The target was a galectin-7-like protein from Saccostrea, possibly a single domain of it.

Target sequence: MSREKPVPYSTRVPDGVVPGRSIIIKGMVTADDRFAINLKSGEEFGFHFNPRPSQGCVVMNHCQGGWGPEERIDGSMFQAGQPFEICIHVQPNEYLVFINQNPDPHYFNIRLFPLEKYDELHIDGSVEINEITYA

Starting nanobody (numbered sequentially along the chain): QVQLQESGGGLVQPGGSLRLSCAASGDVSSILVMGWYRQSPGKQRELVATIDSNGRTYHVYSVKGRFTISRENAKNAWYLQMNSLKPEDTGVYYCHAFDRGLRSSWGQGTQVTVSS

Predicted structure:
């Protein structure tokens, strides 16, 4: 309760999005349709992380004048009423995404450079944000 | 958790070379990415190079092929070969590991000084 943030939520990542940094988002899925965690610059999405509980998947992509090719992973851990923890760890050529307590990350190759341009954290959709931390 | 210890720093003239070493102990198999960072007086710590568990490397533009990160699997050791050193390379160099437990581990740093 004391750490809940309104959705849609946008913020400039403190100290920027640079290799070696982590963004940690704790929240709860509020409905089965979808939500997204994005790293943006204006209308461009350097990283789009889109859990879709109704489809049992997570879609990852970029957007620059249009969406790129989708990369899909299993998303069955995202269900309405379920809390989650997502860590996005930044490396020079990829994002490593850890979901909940799974020690094996999912990888997304960075498509838009310089990666530091995409330093707006944006969260939208059927989601409640309980805490955001940066490491 | 992982423990890191740097070595190999020192005083060198411009154009010289140094090789930094980083020895890792503890839960070394959990390491996903190793990196070298440096901090000059009055500045923030900045990335120099990374190497992942598959051996893929990245080097920042300012070291323009002068520096090479590498790994010696048998020794759980990582290296930064620094050639054609410039005064702007002066600083404390830190070894960094990011592991599957989502932890960052840092060494204590080794001083590199490039001056005539």
């Amino acid at each position: 309760m004391s750490r809940e943030k309104p959705v849609p939520y946008s913020t400039r990542v403190p100290d920027g999005v640079v290799p070696g940094r982590s963004i940690i988002i704790k929240g709860m899925v509020t409905a089965d349709d979808r939500f997204a965690i994005n790293l943006k610059s204006g209308e461009e999405f350097g990283f789009h992380f889109n859990p879709r509980p109704s489809q049992g998947c997570v879609v990852m992509n970029h957007c620059q004048g249009g969406w790129g090719p989708e990369e899909r992973i299993d998303g069955s851990m995202f269900q309405a009423g379920q809390p989650f923890e997502i860590c996005i760890h930044v490396q020079p050529n990829e994002y490593l995404v850890f979901i909940n307590q799974n020690p094996d990350p999912h990888y997304f190759n960075i498509r838009l450079f310089p990666l530091e341009k995409y330093d707006e954290l944006h969260i939208d959709g059927s989601v409640e944000i309980n805490e955001i931390t940066y490491a | 958790q992982v423990q890191l210890q740097e070595s190999g720093g020192g005083l060198v003239q411009p154009g010289g070379s140094l090789r930094l070493s980083c020895a890792a102990s503890g839960d070394v198999s959990s390491i996903l990415v190793m990196g070298w960072y440096r901090q000059s007086p009055g500045k923030q710590r900045e990335l120099v190079a990374t190497i992942d568990s598959n051996g893929r490397t990245y080097h920042v533009y300012s070291v323009k092929g002068r520096f090479t990160i590498s790994r010696e699997n048998a020794k759980n050791a990582w290296y930064l070969q620094m050639n054609s050193l410039k005064p702007e390379d002066t600083g404390v160099y830190y070894c960094h590991a990011f592991d599957r437990g989502l932890r960052s581990s840092w060494g204590q740093g080794t001083q590199v000084t490039v001056s005539s």

All structures and effects described here were computed, and none rests on a binding measurement.

The first candidate was R56->P + R100->Q. Binder R56 in CDR2 had formed a salt bridge with target E94, and R100 in CDR3 had formed one with target D104. With these mutations, the binder was predicted to rank below the starting design, which remained the working design. No reliable complex emerged. Losing both charge pairs was a plausible cause, though proline could also have strained the backbone.

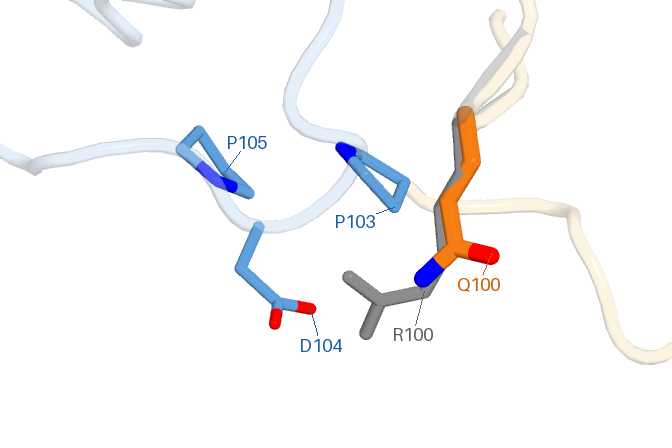
R100->Q near target P103, D104 and P105, with the old side chain in gray, the new one in orange and target residues in blue. Throughout, dashed lines are the polar contacts of just the one model drawn; the text counts only contacts that most of the models share.

L32->F changed a CDR1 leucine that had rested against target F98 and P105. Once it was introduced, the binder was expected to bind more loosely. The model could not place this variant with confidence. A rigid ring may have fitted poorly where a more flexible aliphatic chain had sat.

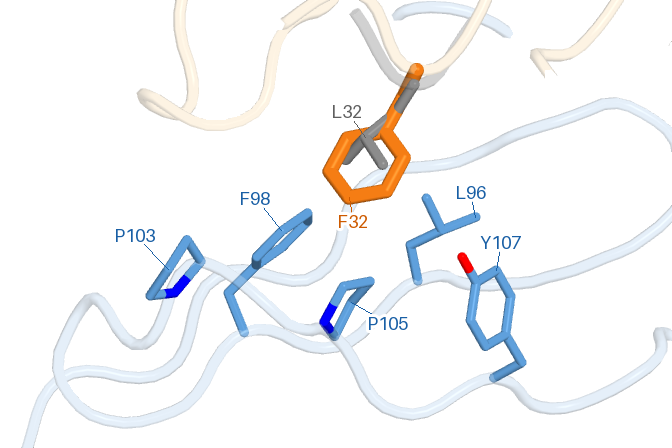
L32->F with target L96, F98, P103, P105 and Y107.

V33->P + F98->Y altered two binder positions: V33 in CDR1 had touched target Q91, and F98 in CDR3 had packed against target H89 and the target's own F98. The variant was predicted to bind worse. Its position on the target was uncertain, so the effect of proline on the backbone could not be separated from that of the added hydroxyl.

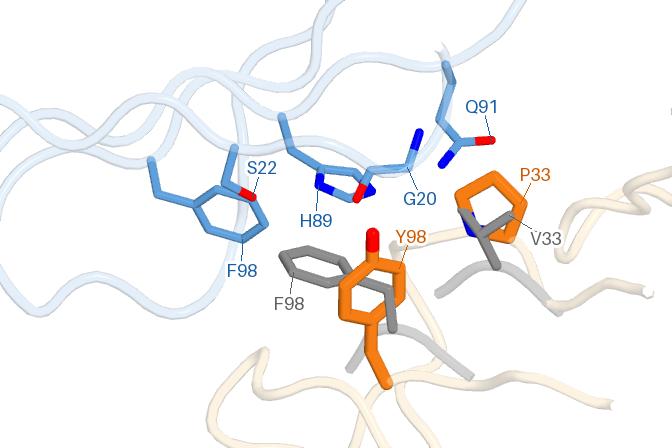
F98->Y and V33->P laid onto the earlier design's pose, with target G20, S22, H89, Q91 and F98.

V33->Y replaced the same valine beside target Q91, this time alone. In the model, it appeared to leave the binder worse at binding. No dependable arrangement was found. Tyrosine may have been too large for the space, and neither it nor proline kept valine's compact, branched shape.

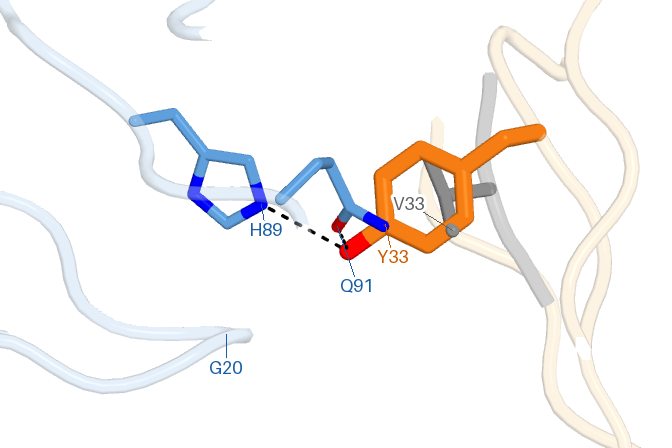
V33->Y with target G20, H89 and Q91.

F98->T removed the binder ring that had lain against target H89 and F98. The computed outcome was a loss of binding. The complex was too uncertain to show contacts, but a short, polar threonine probably could not cover the surface that phenylalanine had covered.

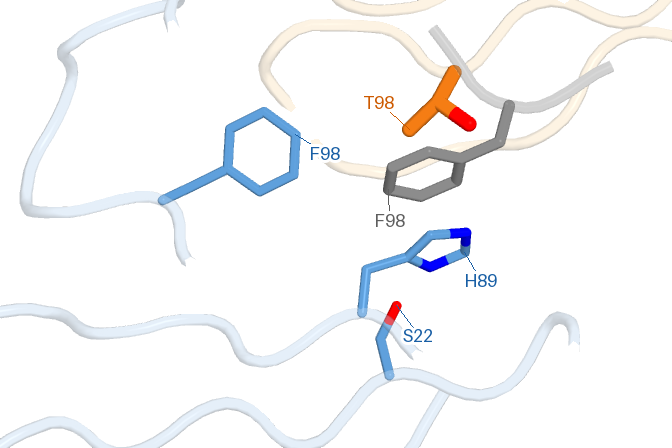
Binder F98->T with target S22, H89 and F98.

R100->K kept the positive charge on the residue that had paired with target D104. With lysine, the binder was predicted to rank below the working design. Again the model settled on no clear complex. Charge alone seemed insufficient, perhaps because arginine's flat guanidinium group offered more reach and more hydrogen-bond donors.

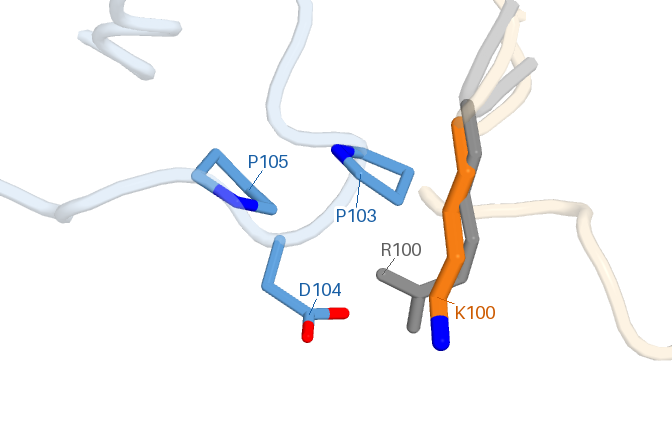
R100->K with target P103, D104 and P105.

D52->S + Y58->R changed two CDR2 residues. Binder D52 had sat near the like charge of target E94, and Y58 had leaned on target P92. With both in place, the binder was expected to hold the target more loosely. No trustworthy structure resulted. Removing an acid and adding a base near E94 should have been electrostatically favorable, so simple charge matching did not explain this outcome.

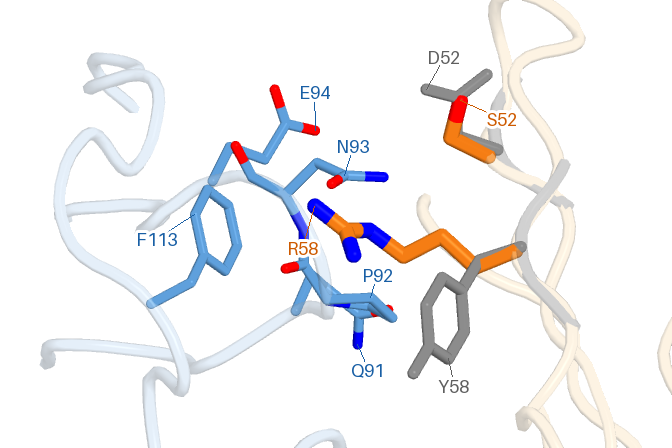
Y58->R and D52->S laid onto the earlier design's pose, with target Q91, P92, N93, E94 and F113.

T50->R + R56->S added one CDR2 arginine and removed another. Binder T50 had only grazed target Q91 and P92, while R56 had supplied the salt bridge to E94. This variant was predicted to bind worse, and it could not be positioned reliably. The lost bridge, crowding at position 50, or both could have been responsible.

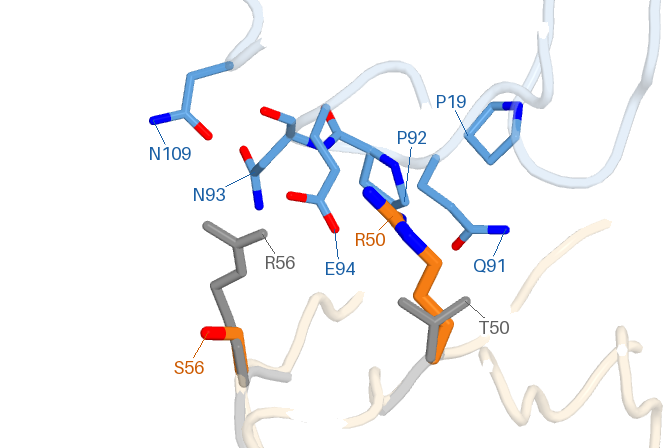
T50->R and R56->S laid onto the earlier design's pose, with target P19, Q91, P92, N93, E94 and N109.

S53->R + L102->Y involved a CDR2 serine with no lasting target contact and a CDR3 leucine that had packed against target C87 and F98. In the model, the pair appeared to improve binding, and it became the working design. R53 lay against target P103 and formed a salt bridge with D104, while Y102 spread over I24, E85 and C87 on the target's strands. Binder L47 lost contact with target P19, and binder F98 with target F98. The new contacts presumably outweighed these losses, though neither mutation could be credited alone.

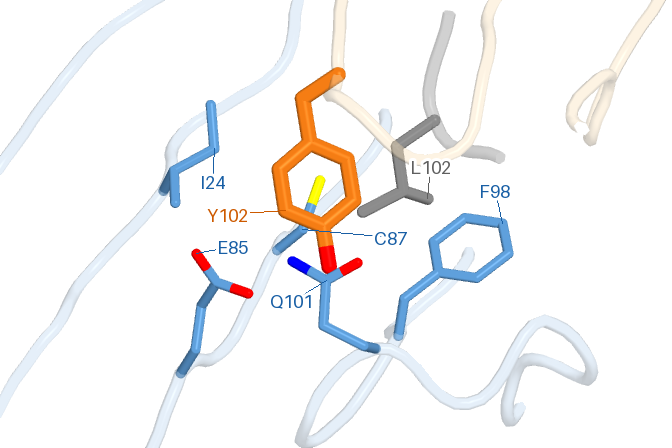
L102->Y with target I24, E85, C87, F98 and Q101.

R100->W replaced an arginine that by then hydrogen-bonded to the backbone of target Q101 and rested on P103. The predicted result was a loss of binding, so R100 stayed. Tryptophan kept the P103 contact but not the hydrogen bond, suggesting that packing alone could not stand in for arginine.

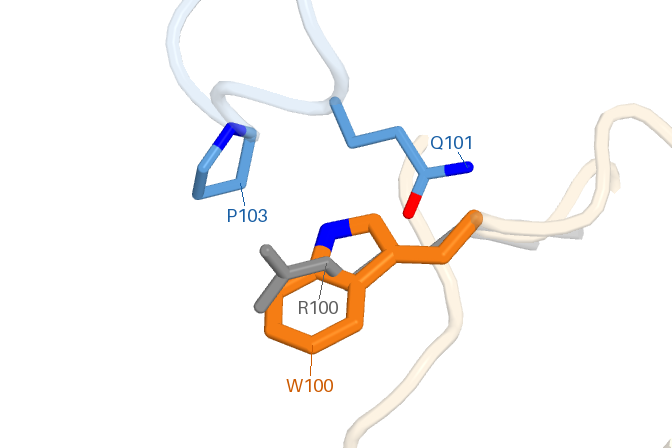
R100->W with target Q101 and P103.

S104->N changed a binder CDR3 serine that had made no consistent contact with the target. With asparagine, the binder was predicted to rank above the working design, and the mutation was carried forward. N104 only brushed target A135, but binder Y102 gained a hydrogen bond to target E85. The benefit may have been indirect, through a small adjustment of the loop.

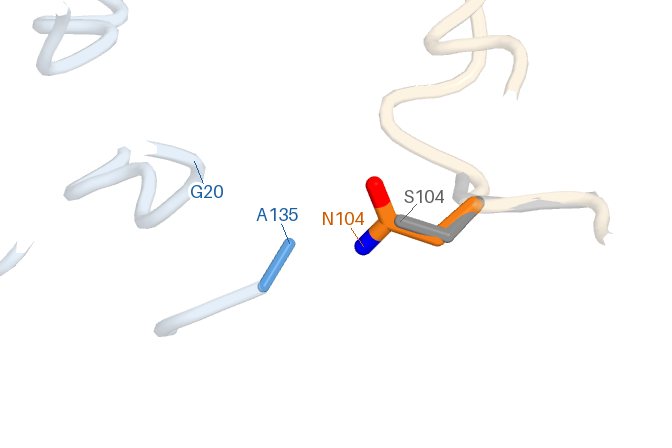
Binder S104->N with target G20 and A135.

R100->Y returned to the arginine that engaged the target's Q101 backbone and P103. Once it was replaced, the binder was expected to bind far more loosely. Tyrosine made only glancing contact with Q101 and kept neither interaction. That fitted its large loss, since tryptophan had at least retained P103.

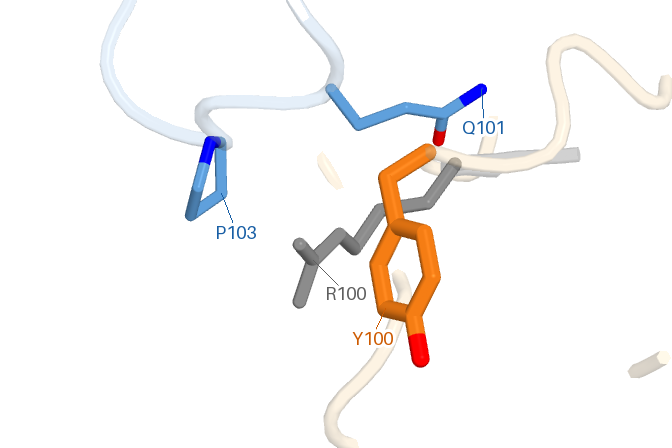
R100->Y with target Q101 and P103.

R56->W + Y102->N changed residues in both CDR2 and CDR3. Binder R56 had paired with target E94 and lain against Y107, while Y102 had covered I24, E85 and C87 and hydrogen-bonded to E85. The variant was predicted to bind far worse and had no well-defined placement. Tryptophan could not form the salt bridge and asparagine lacked the ring's breadth, so two anchors were probably weakened together.

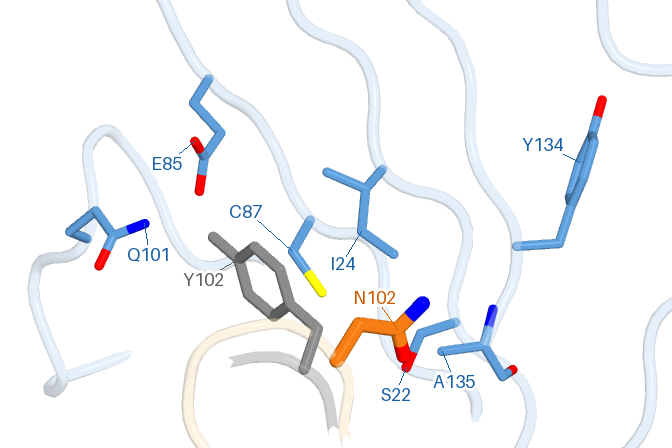
Y102->N laid onto the earlier design's pose, with target S22, I24, E85, C87, Q101, Y134 and A135.

Y102->E + N104->S replaced the same tyrosine over target I24, E85 and C87, and reverted the asparagine that had brushed A135. In the model, this appeared to leave the binder much worse at binding, with no credible complex. Glutamate would have removed the ring and brought a negative charge near E85. The reversion may have added to the loss, given the earlier predicted gain from N104.

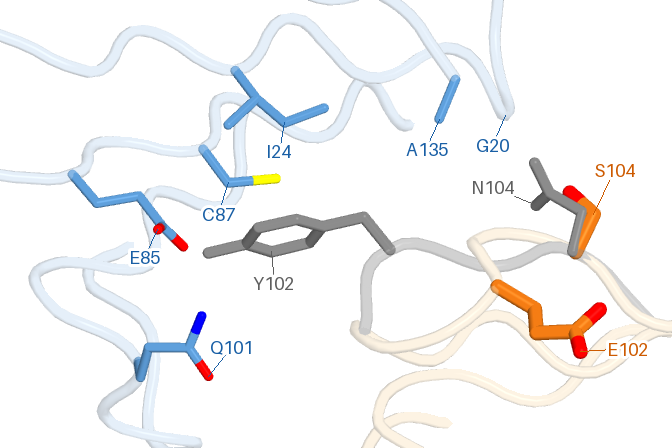
Y102->E and N104->S laid onto the earlier design's pose, with target G20, I24, E85, C87, Q101 and A135.

Y58->D changed the CDR2 tyrosine that now packed against target P92 and N93. The computed outcome was a large gain in binding, and this became the working design. D58 kept both contacts and added hydrogen bonds to the side chain and backbone of N93. The backbone of binder H59 also bonded to N93, L47 regained target P19, and R56 packed against E94. A short hydrogen-bond acceptor apparently let this region seat more snugly, outweighing its like charge near E94. The arginine tried earlier had offered neither that size nor that chemistry.

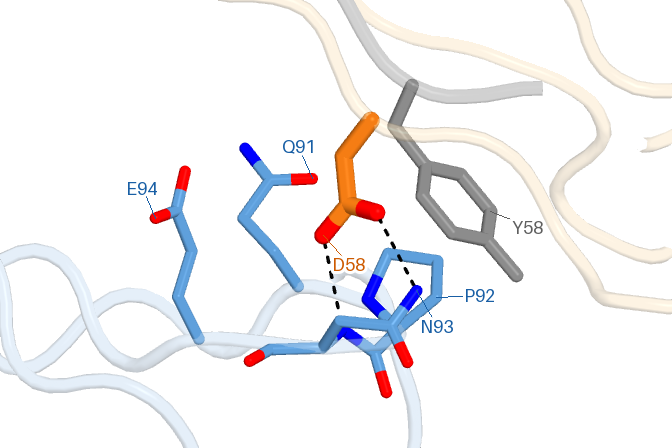
Y58->D with target Q91, P92, N93 and E94.

L32->M + R53->G changed a leucine that lay against target F98 and P103, and an arginine whose only steady contact by then was P103. With this pair, the binder was predicted to rank alongside the working design, which was kept. M32 preserved both of leucine's contacts, while G53 made no lasting ones. Binder N54 gained a hydrogen bond to target D104, and Y102 lost one it had acquired to Q101. These changes may have roughly cancelled.

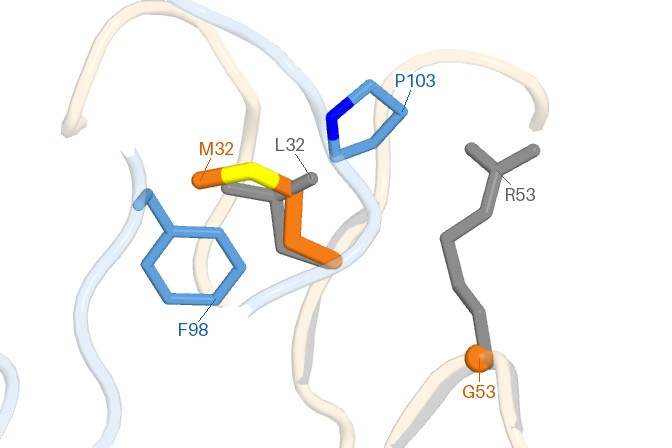
L32->M and R53->G with target F98 and P103.

T50->K replaced a threonine that now both packed against target Q91 and hydrogen-bonded to it. Once lysine was in place, the binder was expected to bind more loosely, so T50 stayed. K50 still touched Q91 but lost the hydrogen bond. The site seemed to suit a short polar residue over a long basic one, consistent with the earlier candidate carrying R50.

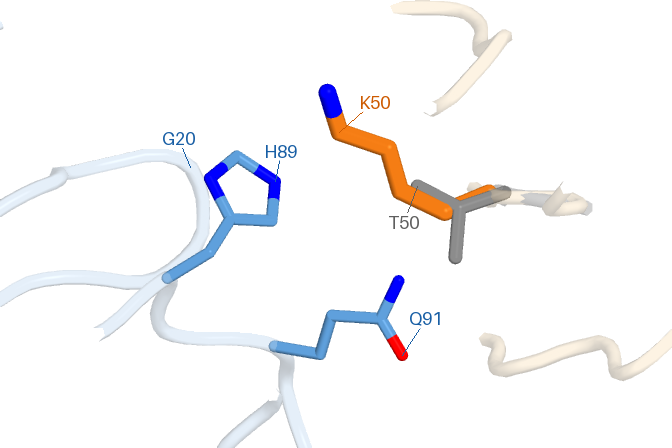
T50->K with target G20, H89 and Q91.

The best design overall carried S53->R + Y58->D + L102->Y + S104->N. It was predicted to bind far better than the starting nanobody, and its interface was modelled with confidence.

Final sequence: QVQLQESGGGLVQPGGSLRLSCAASGDVSSILVMGWYRQSPGKQRELVATIDRNGRTDHVYSVKGRFTISRENAKNAWYLQMNSLKPEDTGVYYCHAFDRGYRNSWGQGTQVTVSS

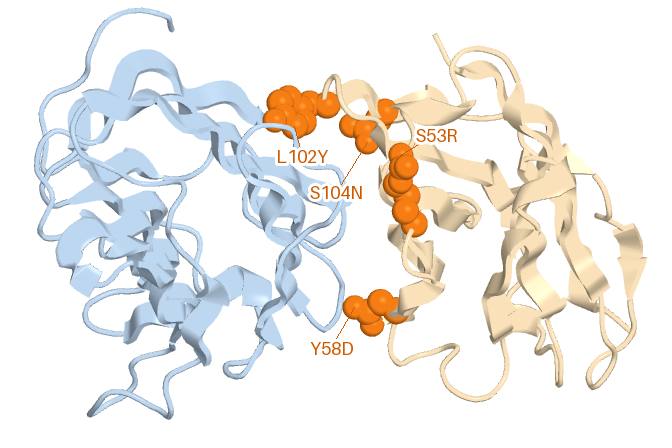
The whole final complex, with the target in pale blue, the binder in pale orange and side chains that differ from the start as orange spheres.

Around target Q91 to E94, the predictions favored precisely placed polar groups in CDR2: T50 bonding to Q91, a short acceptor at 58 for N93, and R56 pairing with E94. Binder D52 and N54 added hydrogen bonds to target Y107, while framework L47 and V60 covered P92.

On the target's strands, the predictions favored aromatic rings from CDR3, with binder F98 over S22, C87 and H89, and Y102 over I24, E85 and C87. Arginine at binder 100 suited the target's Q101 backbone and P103, and asparagine was preferred to serine at binder 104. Binder 32 suited an aliphatic chain against target F98 and P103. R53 appeared dispensable, at least alongside M32.

The predictions argued against rings at binder 32, 33 and 100, lysine at 50 or 100, and threonine at 98. Candidates that gave up R56 or put a smaller polar residue at 102 also fared poorly, though each carried a second mutation. Net charge was a weak guide, since the largest predicted gain came from an acid placed near target E94, where it could hydrogen-bond to N93.